A phenylalanine sits among the helices of the Hpt protein from Paracoccus, part of a patch that mixes oily side chains with acidic ones. That patch was the target for a helical minibinder of 93 residues. Every structure and every effect on binding described here came from computation, and none was measured.

The target sequence: MLDWSRINELRGEVGDDEFQLILELFLDEVEGVIMRLSRRDALRLETDLHFLKGCASNLGFADFGDLCDACERKAAGGRPAEVDIESLLASYAASKRALMGRLDAALHPGRGGRRA

The starting binder: SKRRLIRRIKRLVEKLYKKHRGNPDLRRLLSRAKDFMEDVDAGRATLSEAEEFDRDYTDLYEEVKAESKDKERVELIYFIVILAIRGAIRALE

This is the structural model for those sequences.
Amino acid sequence: MLDWSRINELRGEVGDDEFQLILELFLDEVEGVIMRLSRRDALRLETDLHFLKGCASNLGFADFGDLCDACERKAAGGRPAEVDIESLLASYAASKRALMGRLDAALHPGRGGRRA
Amino acid sequence: SKRRLIRRIKRLVEKLYKKHRGNPDLRRLLSRAKDFMEDVDAGRATLSEAEEFDRDYTDLYEEVKAESKDKERVELIYFIVILAIRGAIRALE
């Protein structure tokens, strides 16, 4: 689901103080692209999936990235109607929840992190 | 505020530049971004210029990545910078 070595590499590049800001900017941009996909704009589908794959790779969302890649191949192969937007949304939401749960546990160690 | 976000992003880009200026590939990417953020912070960047920067920066990234022996780090730095700069551009609007 998550590649924590990649997430930690991102944190190492920007520093602890800016890590939350950069994560927020990543997630805001990804969610904007996902909202565009939800409107089923076929003209941008392949380009948007390619961008999401790159974001996922650098954010360490390994499972979401694999799904973006599979969907990109469907769009590039002339089967854009077969791209499962609901699965993309669910995979992203699961990845974001896992990331936020782990970050919350790191910031508030006494809480136990039982919300996943 | 918008001005505080722009300055925070400018400082981030400057920090990355100082950290990586010894790597020629990353220096090319970070120098270009640093110069743009100086213009944004000074109020010298229009929205049209920001859109042009976005295209030109992505083209520069592809060129640098193609030539780089450390493509994964070039890609990571690019995504950090382009997403931060897009955040700053939205603050101009």

In the starting model, the binder's first helix lay against the target's Val14, Glu18, Leu21 and Ile22. Its fourth helix covered the target's Leu10, Phe26, Phe51 and Asn58. Each new design was made by mutating the best design so far.

The first design put asparagine in place of Lys19, and its predicted binding surpassed that of the starting binder. The lysine, on the first helix, had formed a salt bridge with the target's Glu13 and a hydrogen bond to the backbone of its Gly12. Asparagine made no lasting contact, but the binder's Leu16 now met target Glu13, and its Leu76 met target Arg6. Those gains may have outweighed the lost polar bonds. Asn19 was carried forward.

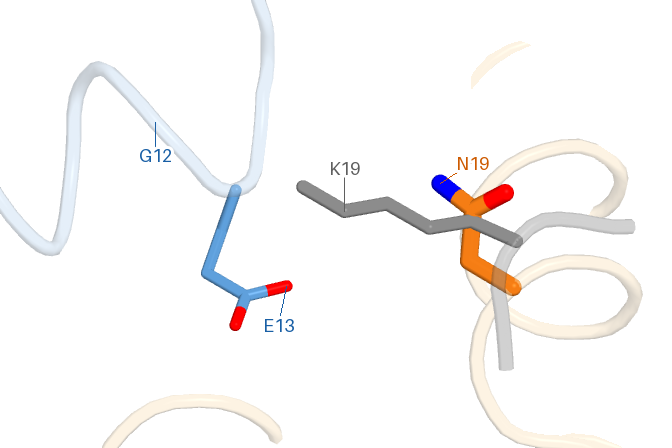
Asparagine in place of Lys19 near target Gly12 and Glu13, with the old side chain gray, the new one orange and target residues blue. Here and below, any dashes link polar atoms that lie close in one sampled model; some don't hold up in repeat predictions, and the text doesn't count them.

Next came isoleucine in place of Leu16 together with lysine in place of Leu83, and the computed effect on binding was negative. Ile16 only grazed the target's Glu13. On the fourth helix, Lys83 still lay against the target's Phe26 and Glu29 and added a salt bridge to the latter. The cost of holding a charge beside an aromatic ring may have exceeded that gain, although either mutation could have been responsible.

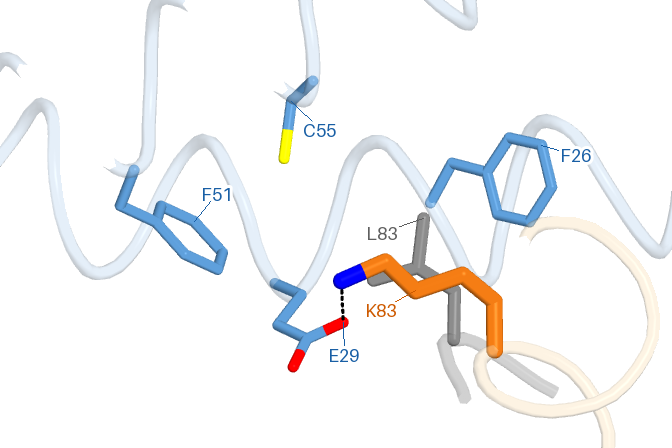
Lysine in place of Leu83, with target Phe26, Glu29, Phe51 and Cys55.

Proline in place of Leu83 made the binder less sticky toward the target in the model. Proline kept the contact with target Phe26 but lost Glu29, and the binder's Leu76 came away from target Arg6 and Leu10. Proline cannot donate the backbone hydrogen bond that a helix needs, so it may have distorted this stretch of the interface.

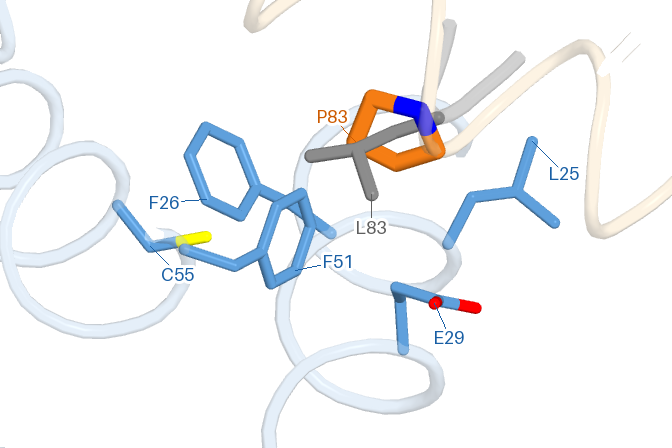
Proline in place of Leu83, with target Leu25, Phe26, Glu29, Phe51 and Cys55.

Methionine in place of Leu5, paired with serine in place of Glu75, was predicted to leave the binder about as able to bind as before. Methionine touched the target's Leu21, as leucine had. Serine formed a hydrogen bond with the target's Asn58, against which glutamate had rested. Each position kept its partner, and neither mutation was retained.

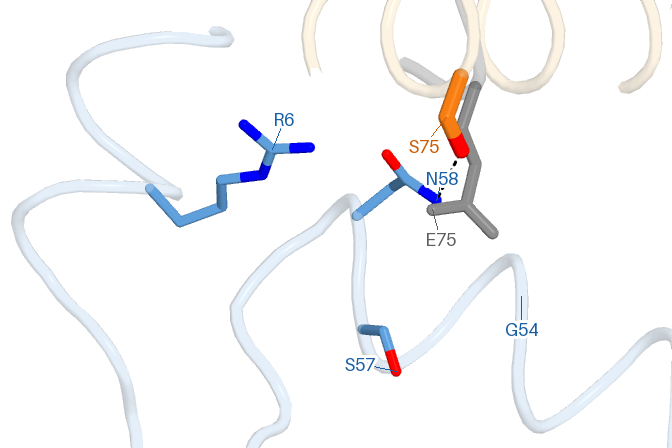
Serine in place of Glu75, with target Arg6, Gly54, Ser57 and Asn58.

With asparagine in place of His20, the binder's modelled hold on the target was essentially unchanged. Both side chains can donate a hydrogen bond, and both made one from the first helix to the target's Glu13, which probably explains the tie. His20 stayed.

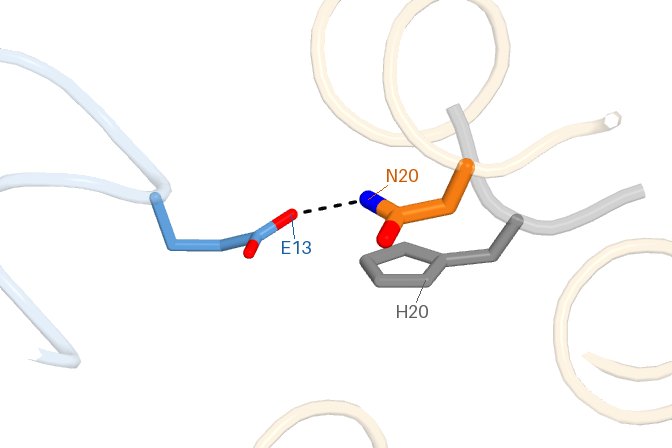
Asparagine in place of His20, beside target Glu13.

Putting tyrosine in place of Leu16 and glutamate in place of Phe79 did next to nothing to predicted binding. Phe79 had spread across the target's Phe26, Phe51, Gly54, Cys55 and Asn58, whereas glutamate only touched Gly54 and hydrogen-bonded to Asn58. Position 16 switched from target Glu13 to Val14, and the first helix rearranged its salt bridges. Those shifts may have offset the loss of the ring, but the effects could not be separated. The pair was set aside.

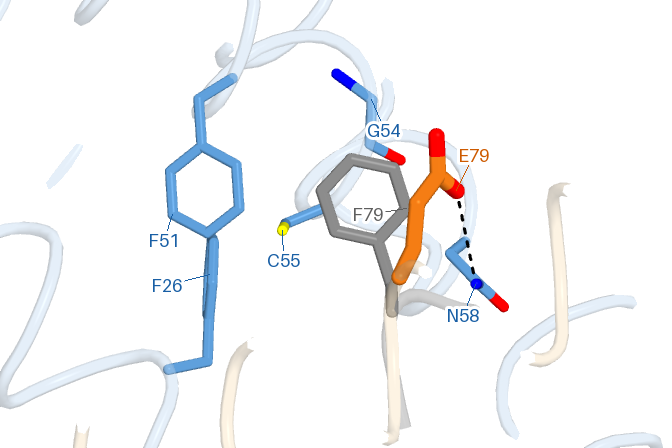
Glutamate in place of Phe79, with target Phe26, Phe51, Gly54, Cys55 and Asn58.

With glutamine in place of Leu83, predicted binding trailed that of the best design so far. Glutamine reached the target's Phe26 but no longer its Glu29. Nearby, the binder's Leu76 lost its packing against target Asn58, and its Phe79 lost target Gly54. Glutamine is comfortable in helices, so the likelier trouble was a polar amide in largely oily surroundings.

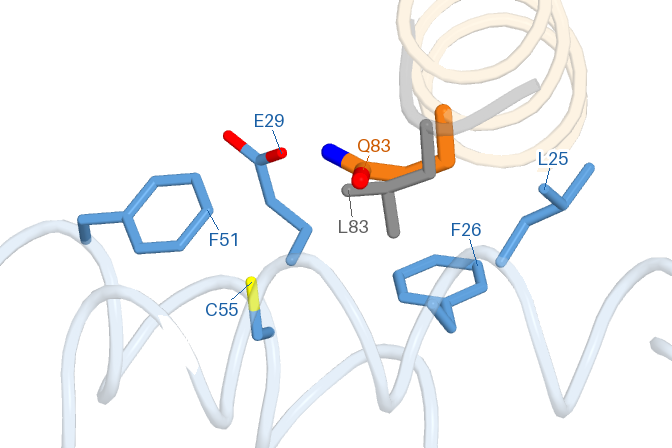
Glutamine in place of Leu83, with target Leu25, Phe26, Glu29, Phe51 and Cys55.

Phenylalanine in place of Leu76, combined with tyrosine in place of Phe79, came out positive for computed binding. Phe76 kept leucine's contacts with the target's Arg6, Glu9, Leu10 and Asn58 and extended to Glu13, though a backbone hydrogen bond to Asn58 was lost. Tyr79 stayed on the target's Phe51, Gly54, Cys55 and Asn58 while leaving Phe26. Broad rings may suit this partly polar surface, but neither mutation was tested alone. Both joined Asn19 in the best design so far.

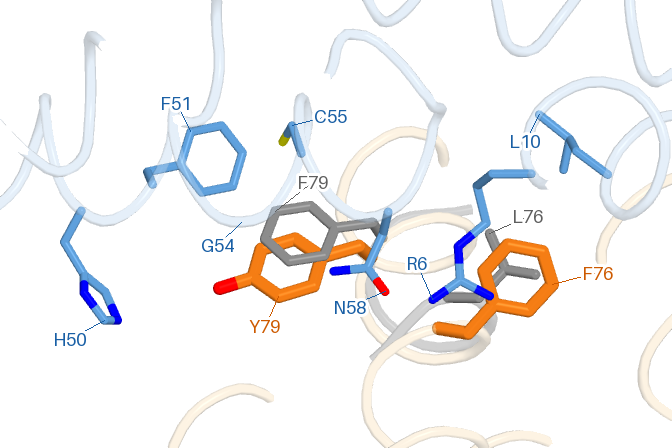
Phenylalanine in place of Leu76 and tyrosine in place of Phe79, with target Arg6, Leu10, His50, Phe51, Gly54, Cys55 and Asn58.

Valine in place of Ile80 left the modelled binder no more or less sticky. Although it is a carbon smaller, valine touched the same target residues, Leu10 and Ile22. Either branched, nonpolar side chain seemed adequate, and isoleucine remained.

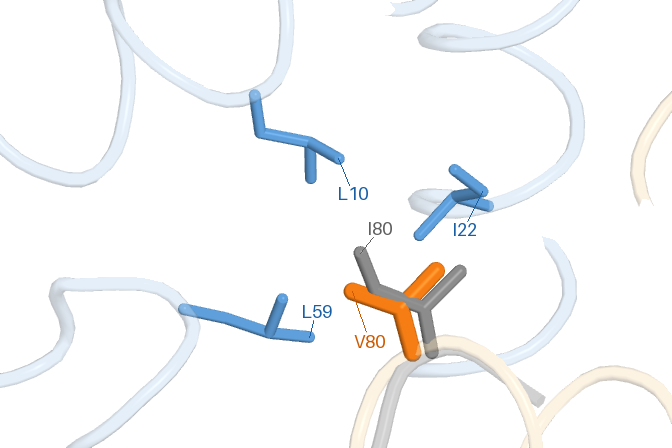
Valine in place of Ile80, with target Leu10, Ile22 and Leu59.

A design with tryptophan in place of Phe76 was expected to bind about as well as the best design so far. The larger ring kept the target's Arg6, Leu10, Glu13 and Asn58, gave up Glu9 and added a hydrogen bond to the backbone of Asn58. There appeared to be room for more bulk but no net reward, so Phe76 stayed.

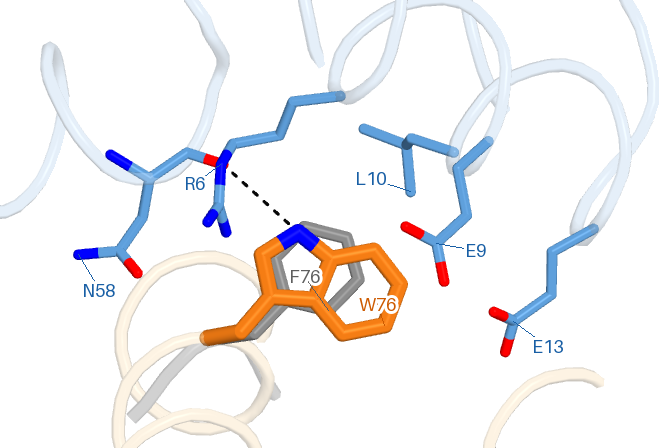
Tryptophan in place of Phe76, with target Arg6, Glu9, Leu10, Glu13 and Asn58.

With aspartate in place of Glu62, the predicted grip on the target held steady. This position on the third helix made no lasting target contact with either acid, and the mutation was not kept.

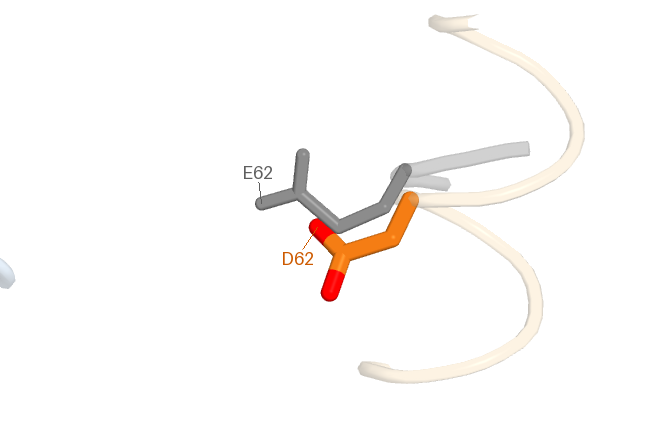
Aspartate in place of Glu62, with no target residue close enough to be drawn.

Tyrosine in place of Ile77 made essentially no difference to computed binding. Isoleucine, on the fourth helix, had only brushed the target's Glu13, while tyrosine leaned on it and formed a hydrogen bond. Such a bond may gain little when water can serve the glutamate equally well. Ile77 remained.

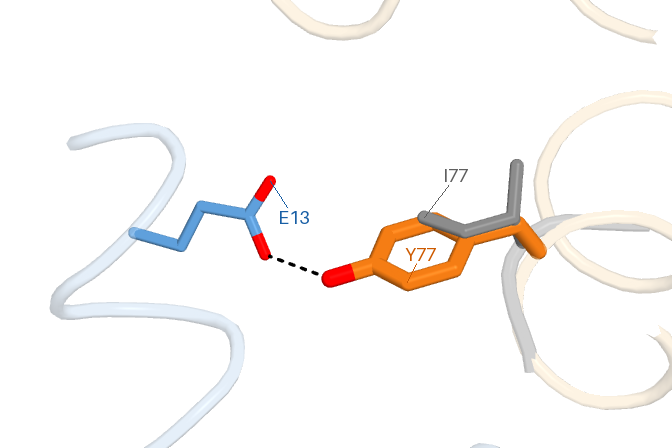
Tyrosine in place of Ile77, beside target Glu13.

With valine in place of Ile77, predicted binding again resembled that of the best design so far. Valine had no persistent contact with the target, though the binder's Asn19 gained a hydrogen bond to the backbone of target Glu13. Since larger and smaller side chains fared alike, position 77 probably contributed little, and it was left as it was.

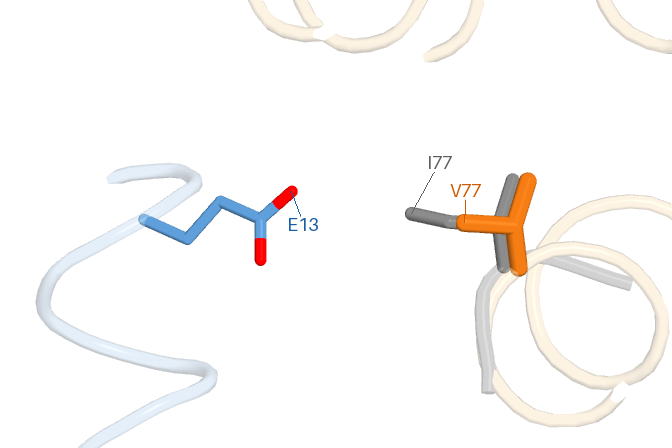
Valine in place of Ile77, beside target Glu13.

For isoleucine in place of Leu83, the computed effect on binding was positive. By this stage leucine touched the target's Leu25, Phe26, Glu29 and Cys55, and isoleucine touched the same set. Elsewhere, the binder's Arg8 and Arg90 gained hydrogen bonds to the target backbone at Asp17 and Leu25, respectively, while salt bridges from the first helix to target Glu18 and Glu24 were lost. Isoleucine is similarly oily but branches closer to the backbone, which may have seated the helix better, though the contacts alone did not settle the cause. Ile83 was carried forward.

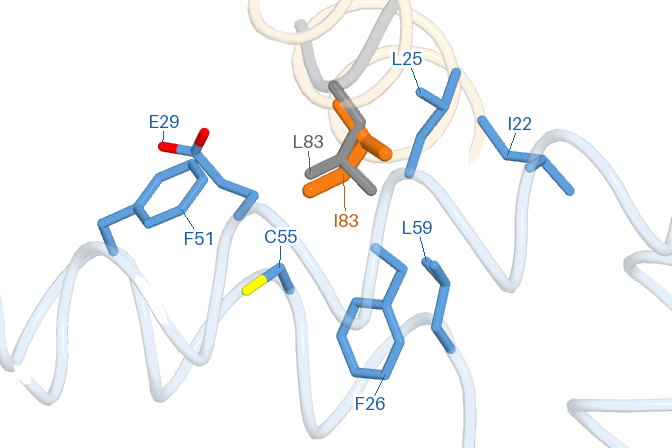
Isoleucine in place of Leu83, with target Ile22, Leu25, Phe26, Glu29, Phe51, Cys55 and Leu59.

Aspartate in place of Ala66 rendered the binder neither more nor less sticky in the prediction. Neither residue engaged the target from this spot on the third helix, so the added charge presumably went unfelt. Alanine stayed.

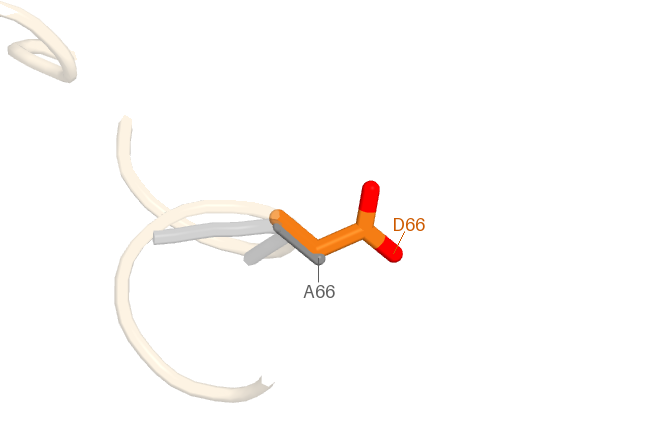
Aspartate in place of Ala66, with no target residue near enough to be shown.

Methionine in place of Ile9 was predicted to leave the binder just as able to bind. Isoleucine had touched the target's Leu25, and the longer methionine also reached its Leu21 and Ile22. Meanwhile, the binder's Leu12 lost its packing against target Glu18, as did its Arg90 against target Asp28 and Glu29. The gains and losses may have cancelled, and Ile9 was retained.

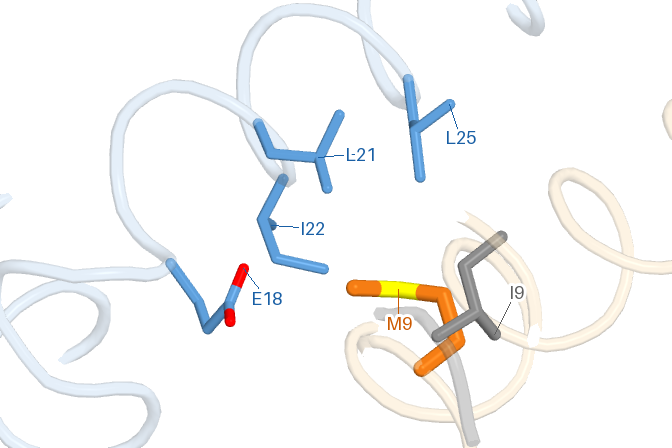
Methionine in place of Ile9, with target Glu18, Leu21, Ile22 and Leu25.

With glutamine in place of Glu93, the computed hold on the target was about the same. This residue at the binder's tail had no stable target contact in either form. The binder's Arg90 lost its hydrogen bond to the backbone of target Leu25 at no evident cost, and the mutation was not adopted.

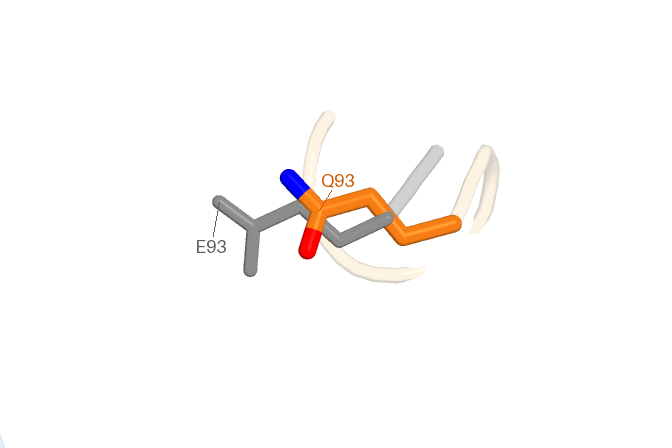
Glutamine in place of Glu93, with no target residue close enough to appear.

The best design overall carried Asn19, Phe76, Tyr79 and Ile83. It was predicted to bind far better than the starting binder, and its interface was modelled with confidence.

Its sequence: SKRRLIRRIKRLVEKLYKNHRGNPDLRRLLSRAKDFMEDVDAGRATLSEAEEFDRDYTDLYEEVKAESKDKERVEFIYYIVIIAIRGAIRALE

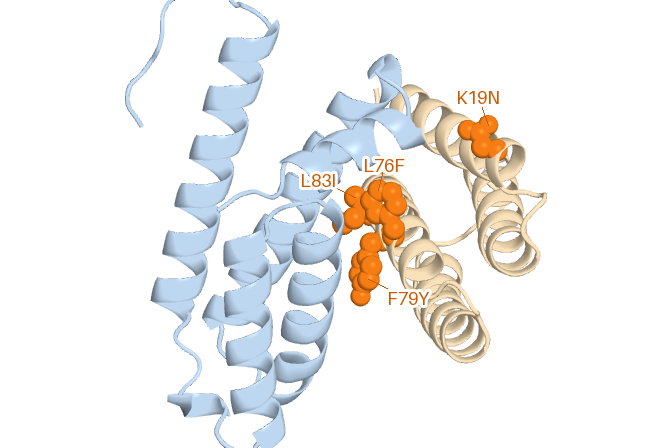
The whole final complex, with the target pale blue, the binder pale orange and the side chains that differ from the start as orange spheres.

For this target, the predictions favored a binder whose fourth helix presents a run of aromatic and branched nonpolar side chains. Position 83, against the target's Leu25, Phe26, Glu29 and Cys55, was the most sensitive of those tested, with isoleucine preferred to leucine. Position 80 accepted isoleucine or valine against target Leu10 and Ile22. Phenylalanine at 76 and tyrosine at 79 were favored as a pair around target Asn58, and tryptophan served equally at 76. The need for a ring at 79 was less certain, since glutamate was tolerated there alongside another mutation.

Around that core, the favored design placed nonpolar residues at 9 and 12 against the target's Val14, Ile22 and Leu25. It met the target's acids with Arg8 at Glu18, Arg86 and Arg90 at Glu29, and a hydrogen bond donor at position 20 for Glu13. The mutations tried at binder positions 62, 66, 77 and 93 offered no predicted gain. The models argued against proline, glutamine and probably lysine at 83, and against choosing a residue for its salt bridge alone: at position 19, they preferred a neutral asparagine to a lysine that made one.